# Mutational analysis of a minibinder against shikimate kinase

The target is shikimate kinase from Paracoccus onubensis.

Target sequence: MKRHIVMIGMMGAGKTAVGSELARQLRVSFTDSDAEIETAAAMSVSEIFARDGEAFFRDRETQILARILQGRPGVVSTGGGAWMQAGNRELIAARGLSVWLKCDLVTLWQRVRQRSTRPLLRTADPKGTLARLIEQRYPTYAEADITFDANSNDSIETAARRLIAQIRREVPGLLEAK

Starting binder sequence: DILEQQLKLLAESPEFKLYFQLFFGGPDVNPDNLKKAVAYLRDNPDKLKELMKGFDDFMRDDFPQ

All structures and effects on binding described here are computed predictions rather than measurements.

## Round 1: Q6N and E12V

With Q6N and E12V, both in binder helix 1, the predicted association with the target seems to deteriorate. N6 still rests against target A50, but V12 loses the glutamate's hydrogen bond to the target E54 backbone and hardly reaches that residue. This loss may outweigh the relief of separating two negative charges, although neither mutation is tested alone. The starting design remains the parent sequence, the best so far and the basis for the next round.

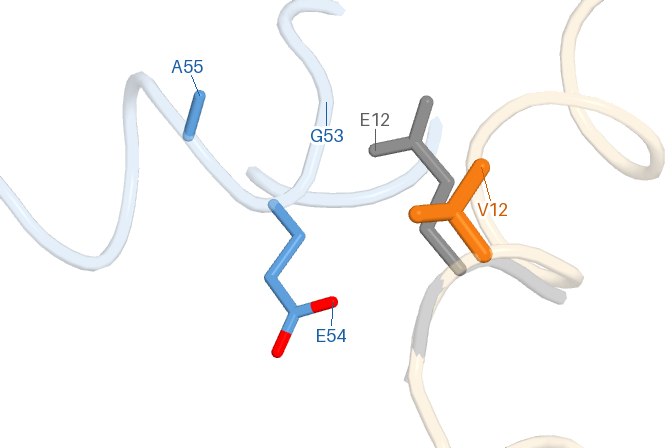
E12V beside target G53, E54 and A55, with the old side chain in gray, the new one in orange and target residues in blue. Throughout, dashed lines are the polar contacts of just the one model drawn; the description keeps to bonds found in a majority of the models.

## Round 2: E15P and R60H

For E15P and R60H, the prediction is reduced binding. In the parent sequence, E15 in helix 2 forms a salt bridge with target R137 and a hydrogen bond to the target G81 backbone, while the backbone of R60 in helix 4 bonds to target T16. The mutant cannot be placed reliably. Proline removes the charge and may distort the helix, but the histidine could also contribute.

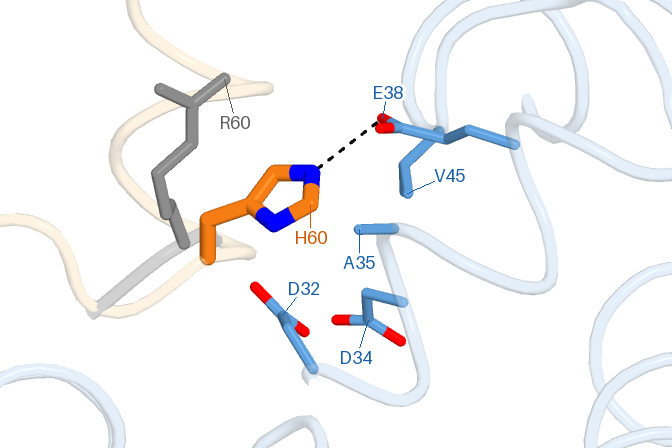
R60H near target D32, D34 and E38.

## Round 3: L10K and D56N

L10K and D56N likely make the binder looser than the parent sequence, as modelled. Binder L10 in helix 1 lies against target S46, F49 and A50, and binder D56 in helix 4 hydrogen-bonds to target S44 and S46. No dependable mutant complex emerges. Lysine plausibly suits the largely nonpolar patch poorly, and asparagine may accept the serines' hydrogen bonds less well.

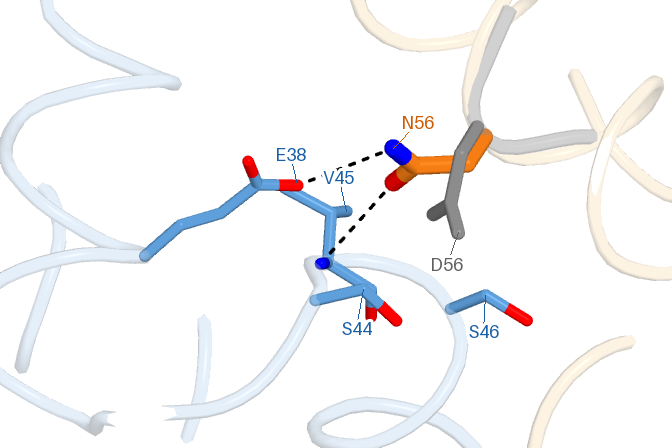
D56N near target E38, S44 and S46.

## Round 4: E50R and D62P

Under E50R and D62P, predicted affinity holds about steady. Binder E50 in helix 4 only grazes target T117, while D62 in the C-terminal loop contacts target T16 and R115. Neither replacement keeps a stable contact, suggesting that these interactions are dispensable or offset by gains such as binder M59 meeting target V45. The pair is not kept.

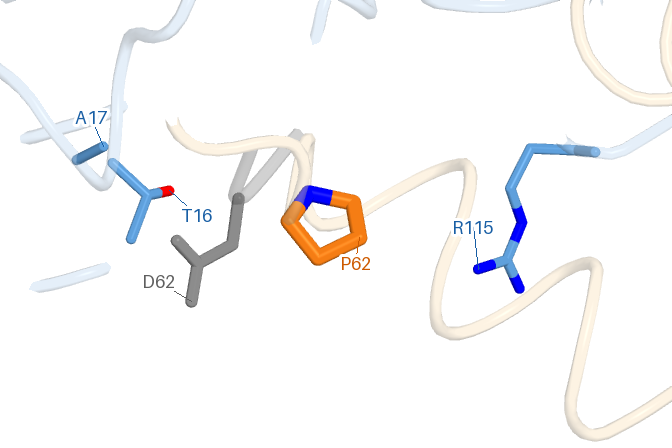
D62P near target T16, A17 and R115.

## Round 5: Q6I and G25M

With Q6I and G25M, the modelled association appears to weaken. Binder Q6 originally touches target A50, and G25, in the loop after helix 2, shares a backbone hydrogen bond with target A124. Methionine may change how this loop settles against the target, but the mutant's placement is uncertain and the two effects cannot be separated.

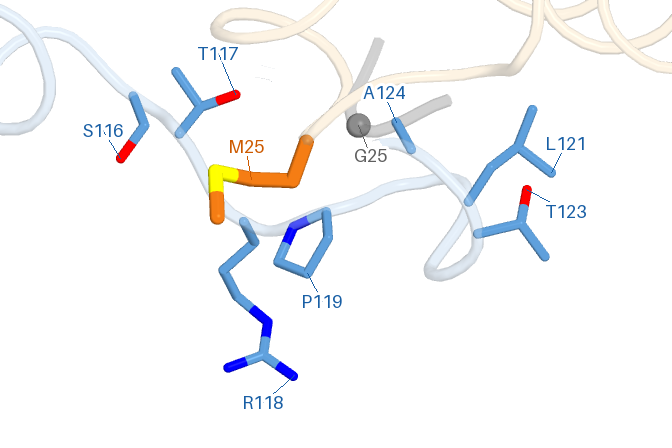
G25M among target residues including R118, P119, L121 and A124.

## Round 6: Q6Y and Q21L

The computed call for Q6Y and Q21L is reduced binding. Binder Y6 keeps the contact with target A50. In helix 2, L21 still lies against target P126 and T129 but cannot make glutamine's hydrogen bond to T129. That bond is the only evident loss, yet the bulky tyrosine could equally be responsible.

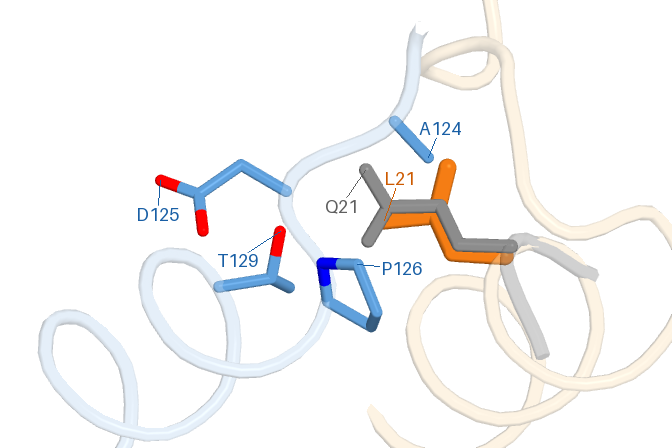
Q21L beside target P126 and T129.

## Round 7: L9E and L10F

L9E and L10F are predicted to give a looser binder than the parent sequence. The two helix 1 leucines together cover target S46, F49, A50, R51 and G53, and the mutant has no well-defined binding mode. This surface may favor medium-sized aliphatic side chains over a carboxylate or a large ring.

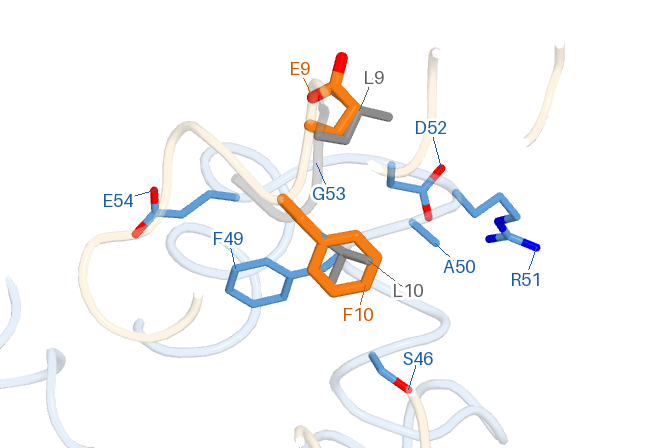
L9E and L10F near target S46, F49, A50, R51 and G53.

## Round 8: Q21N and E50K

Under Q21N and E50K, computed affinity stays about level. The shorter binder N21 preserves the hydrogen bond to target T129 and the contact with target P126, and binder K50 gives up only a marginal approach to target T117. Such modest changes fit the outcome, and the parent sequence stands.

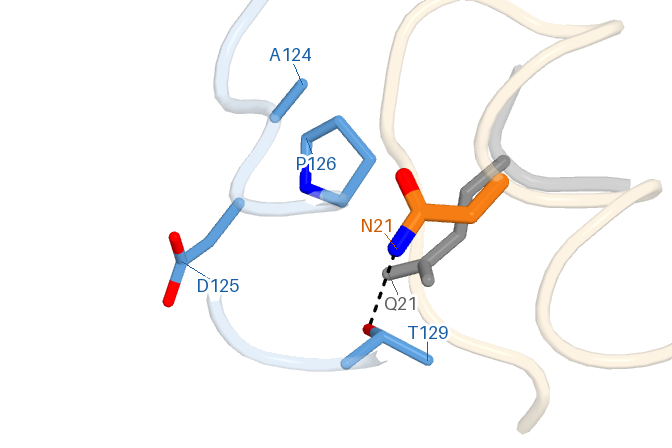
Q21N beside target P126 and T129.

## Round 9: Q6I and F23E

With Q6I and F23E, the predicted association seems to deteriorate. In the parent sequence, Q6 meets target A50, and F23 in helix 2 only brushes target T117, R118 and L120. These light contacts do not explain the decline, and the mutant complex is too uncertain to interpret.

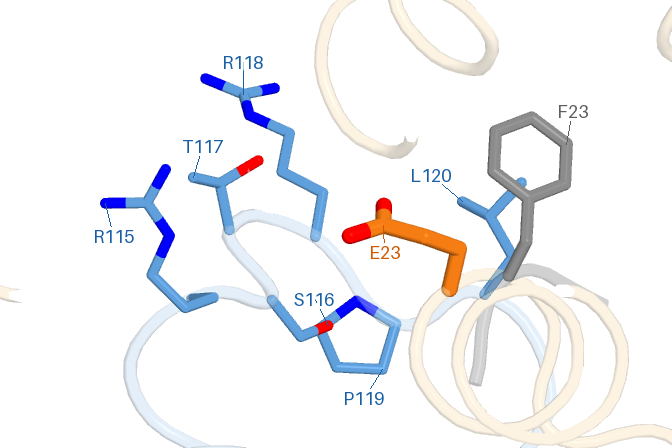
F23E alongside the target loop from R115 to L120.

## Round 10: P64N

For P64N, the prediction is essentially no effect on binding. Near the binder's C-terminus, proline skims target R115, whereas asparagine rests on target I156. Target R118 gains a salt bridge with binder E50 but also comes near the like charge of binder K47, so the changes may cancel. The mutation is not carried forward.

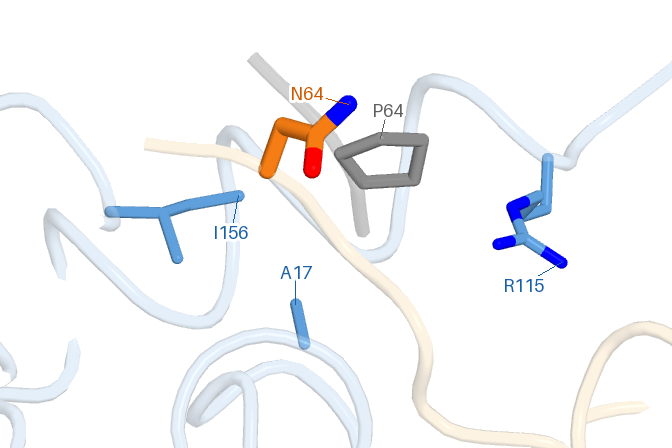
P64N near target A17, R115 and I156.

## Round 11: Q21L and G25D

Q21L and G25D likely make the binder tighter than the parent sequence, according to the prediction. Binder L21 stays against target P126 and T129 without the hydrogen bond, and binder D25 loses glycine's backbone bond to target A124 without finding a stable partner. The contacts therefore do not explain the gain. Aspartate may complement nearby target R118 and R122, although its effect is not isolated. Both mutations enter the parent sequence.

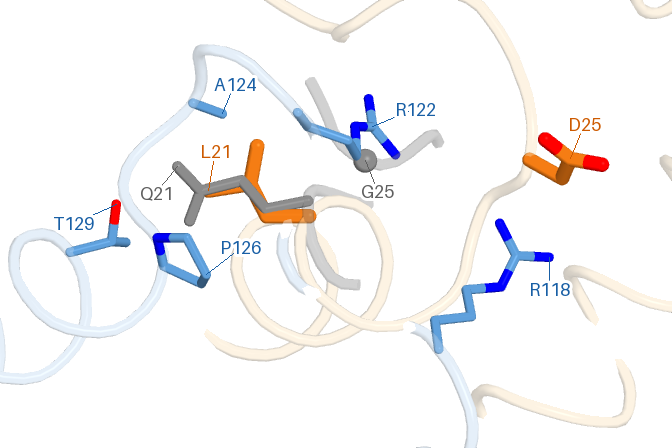
G25D and Q21L near target R118, R122, P126 and T129, with the old binder superimposed on the new pose.

## Round 12: L18F and F58Y

Under L18F and F58Y, predicted affinity goes down. In binder helix 2, F18 keeps target T129 and L130 but trades P126 for V112. In helix 4, Y58 retains target M11 and V112. Binder P14 and L22 lose their contacts with target L133 and P126, respectively, suggesting that added bulk disturbs the seating of helix 2. Neither mutation is kept.

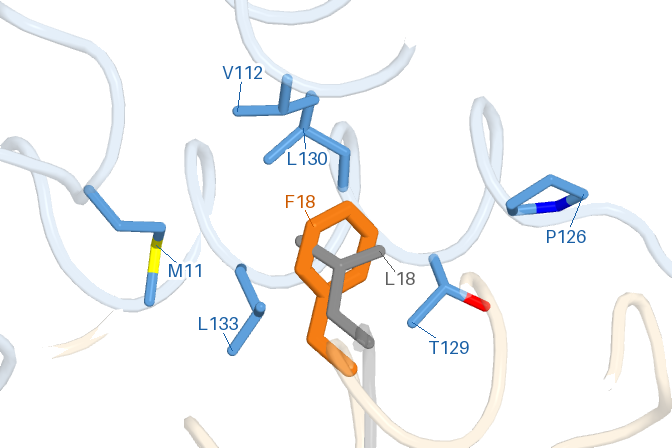
L18F among target V112, P126, T129 and L130.

## Round 13: N30D

With N30D, the modelled association seems to improve. Neither residue at this binder loop position makes a lasting contact with the target, so the effect is presumably indirect. Binder L18, L22 and D28 gain contacts with target M11, V112 and T123, respectively. A changed loop shape or longer-range attraction to the target's arginines could be responsible. N30D joins the parent sequence.

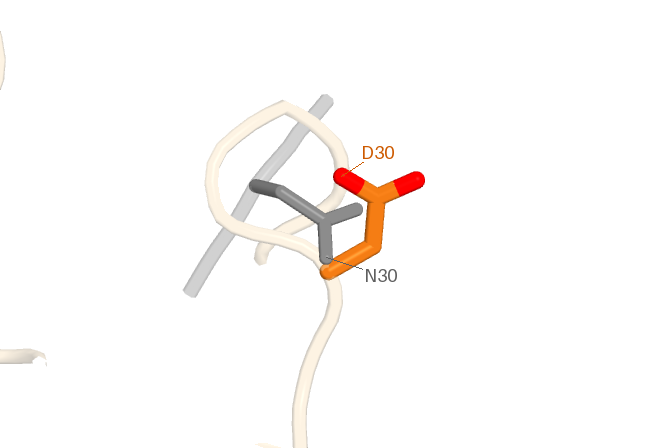
N30D, with the old binder superimposed on the new pose and no target residue close enough to draw.

## Round 14: D25M

The computed call for D25M is greatly reduced binding. Binder D25 only grazes target R118, whereas methionine lies against target P119 and L121. Meanwhile, binder L18 loses target M11, and binder F23 loses target R115 and S116. The new nonpolar contacts apparently cannot compensate for disturbed neighbors and the removal of a negative charge beside an arginine-rich loop. D25 is retained.

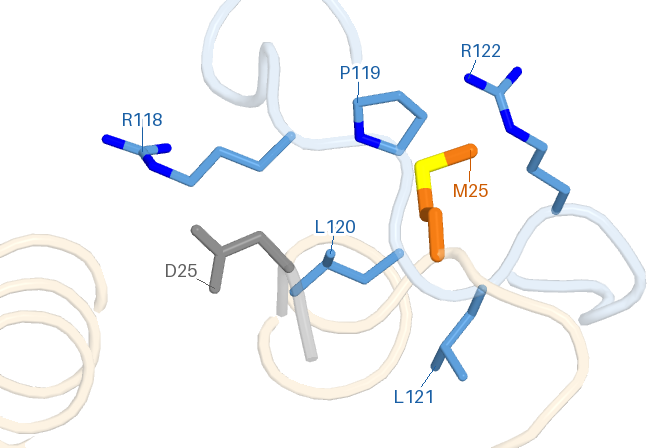
D25M beside target R118, P119, L121 and R122, with the old binder superimposed on the new pose.

## Round 15: D61Q

D61Q is predicted to leave the binder neither appreciably tighter nor looser than the parent sequence. Binder D61 hydrogen-bonds to the backbone of target G12, A13, G14 and K15, a glycine-rich loop suited to holding anions. Glutamine gives up this network and only skims target R115. The contacts do not explain why so visible a loss is tolerated. The parent sequence keeps D61.

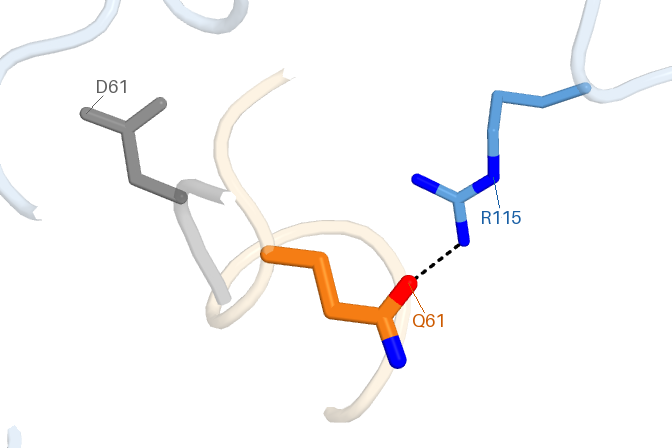
D61Q near target R115, with the old binder superimposed on the new pose.

## Round 16: L22I and P27T

Under L22I and P27T, predicted affinity goes up. In binder helix 2, I22 keeps the hydrophobic contacts with target W109 and V112 but loses target P126 and a backbone bond to target S116. In the following loop, where proline has no stable partner, T27 rests on target L120 and hydrogen-bonds to the target L121 backbone.

The binder also shifts, bringing its E15 into a salt bridge with target R58, though also near the negative target E54. The new loop anchor and the shift may both help, and neither mutation can be credited alone. Both enter the parent sequence.

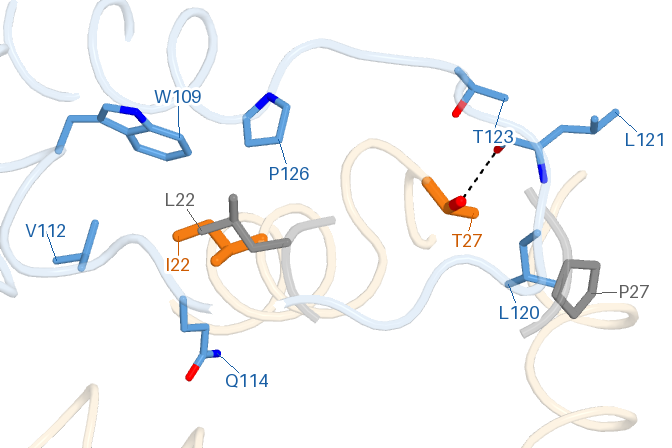
L22I and P27T near target W109, V112, L120 and L121.

## Round 17: L9N and P64N

With L9N and P64N, the predicted association seems to weaken. Binder N9 gains hydrogen bonds to the backbone of target A50 and R51 but loses leucine's packing against R51. Binder position 64 has no stable contact before or after. Because P64N alone is neutral in an earlier parent sequence, L9N is the likelier cause, perhaps because the polar bonds do not repay the lost nonpolar burial. Neither mutation is kept.

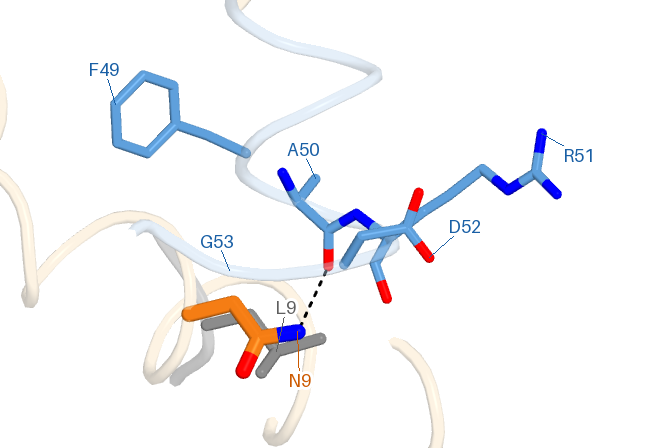
L9N beside target A50, R51 and G53.

## The design carrying Q21L, L22I, G25D, P27T and N30D

The best design overall comes from round 16. It is predicted to bind far better than the starting design, and its interface is modelled with confidence.

Final binder sequence: DILEQQLKLLAESPEFKLYFLIFFDGTDVDPDNLKKAVAYLRDNPDKLKELMKGFDDFMRDDFPQ

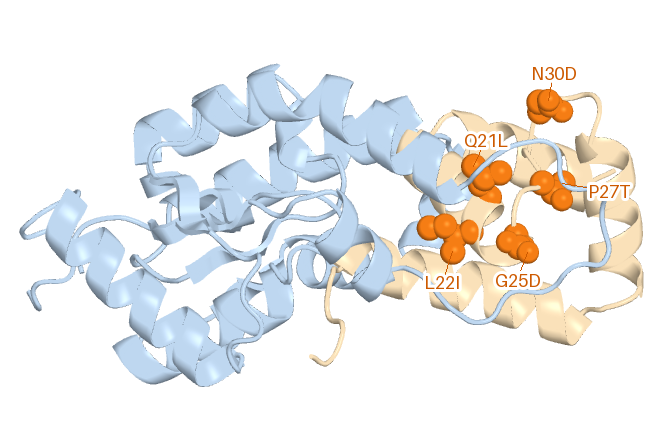
The whole final complex, with the target in pale blue, the binder in pale orange and side chains that differ from the start as orange spheres.

## What this target wants from a binder

The predictions favor an acidic, polar binder loop facing the target segment from R118 to A124. In the final complex, binder D25 forms salt bridges with target R118 and R122, and binder T27 combines nonpolar contact with a hydrogen bond. Binder D30 helps without a direct contact. Methionine at binder position 25 is strongly disfavored, despite the contacts it adds.

On the binder helices, the predictions favor moderately sized hydrophobic side chains: L9 and L10 around target F49 to G53, L18 and L21 around target P126 to L130, and I22 against target W109 and V112. Binder F58 covers target M11 and V112, and the untested F55 and M59 meet target F49. Polar support comes from binder E12 at the target E54 backbone, binder E15 at target R58 and R137, and binder D56 at target S46.

The predictions disfavor variants with charged or polar residues at binder positions 9 and 10, aromatic rings at 10 and 18, proline at 15, or replacements of Q6, E12, F23 or D56, although all of this evidence comes from paired mutations. Binder positions 50, 61, 62 and 64 appear more permissive, even though D61 is extensively hydrogen-bonded to the target.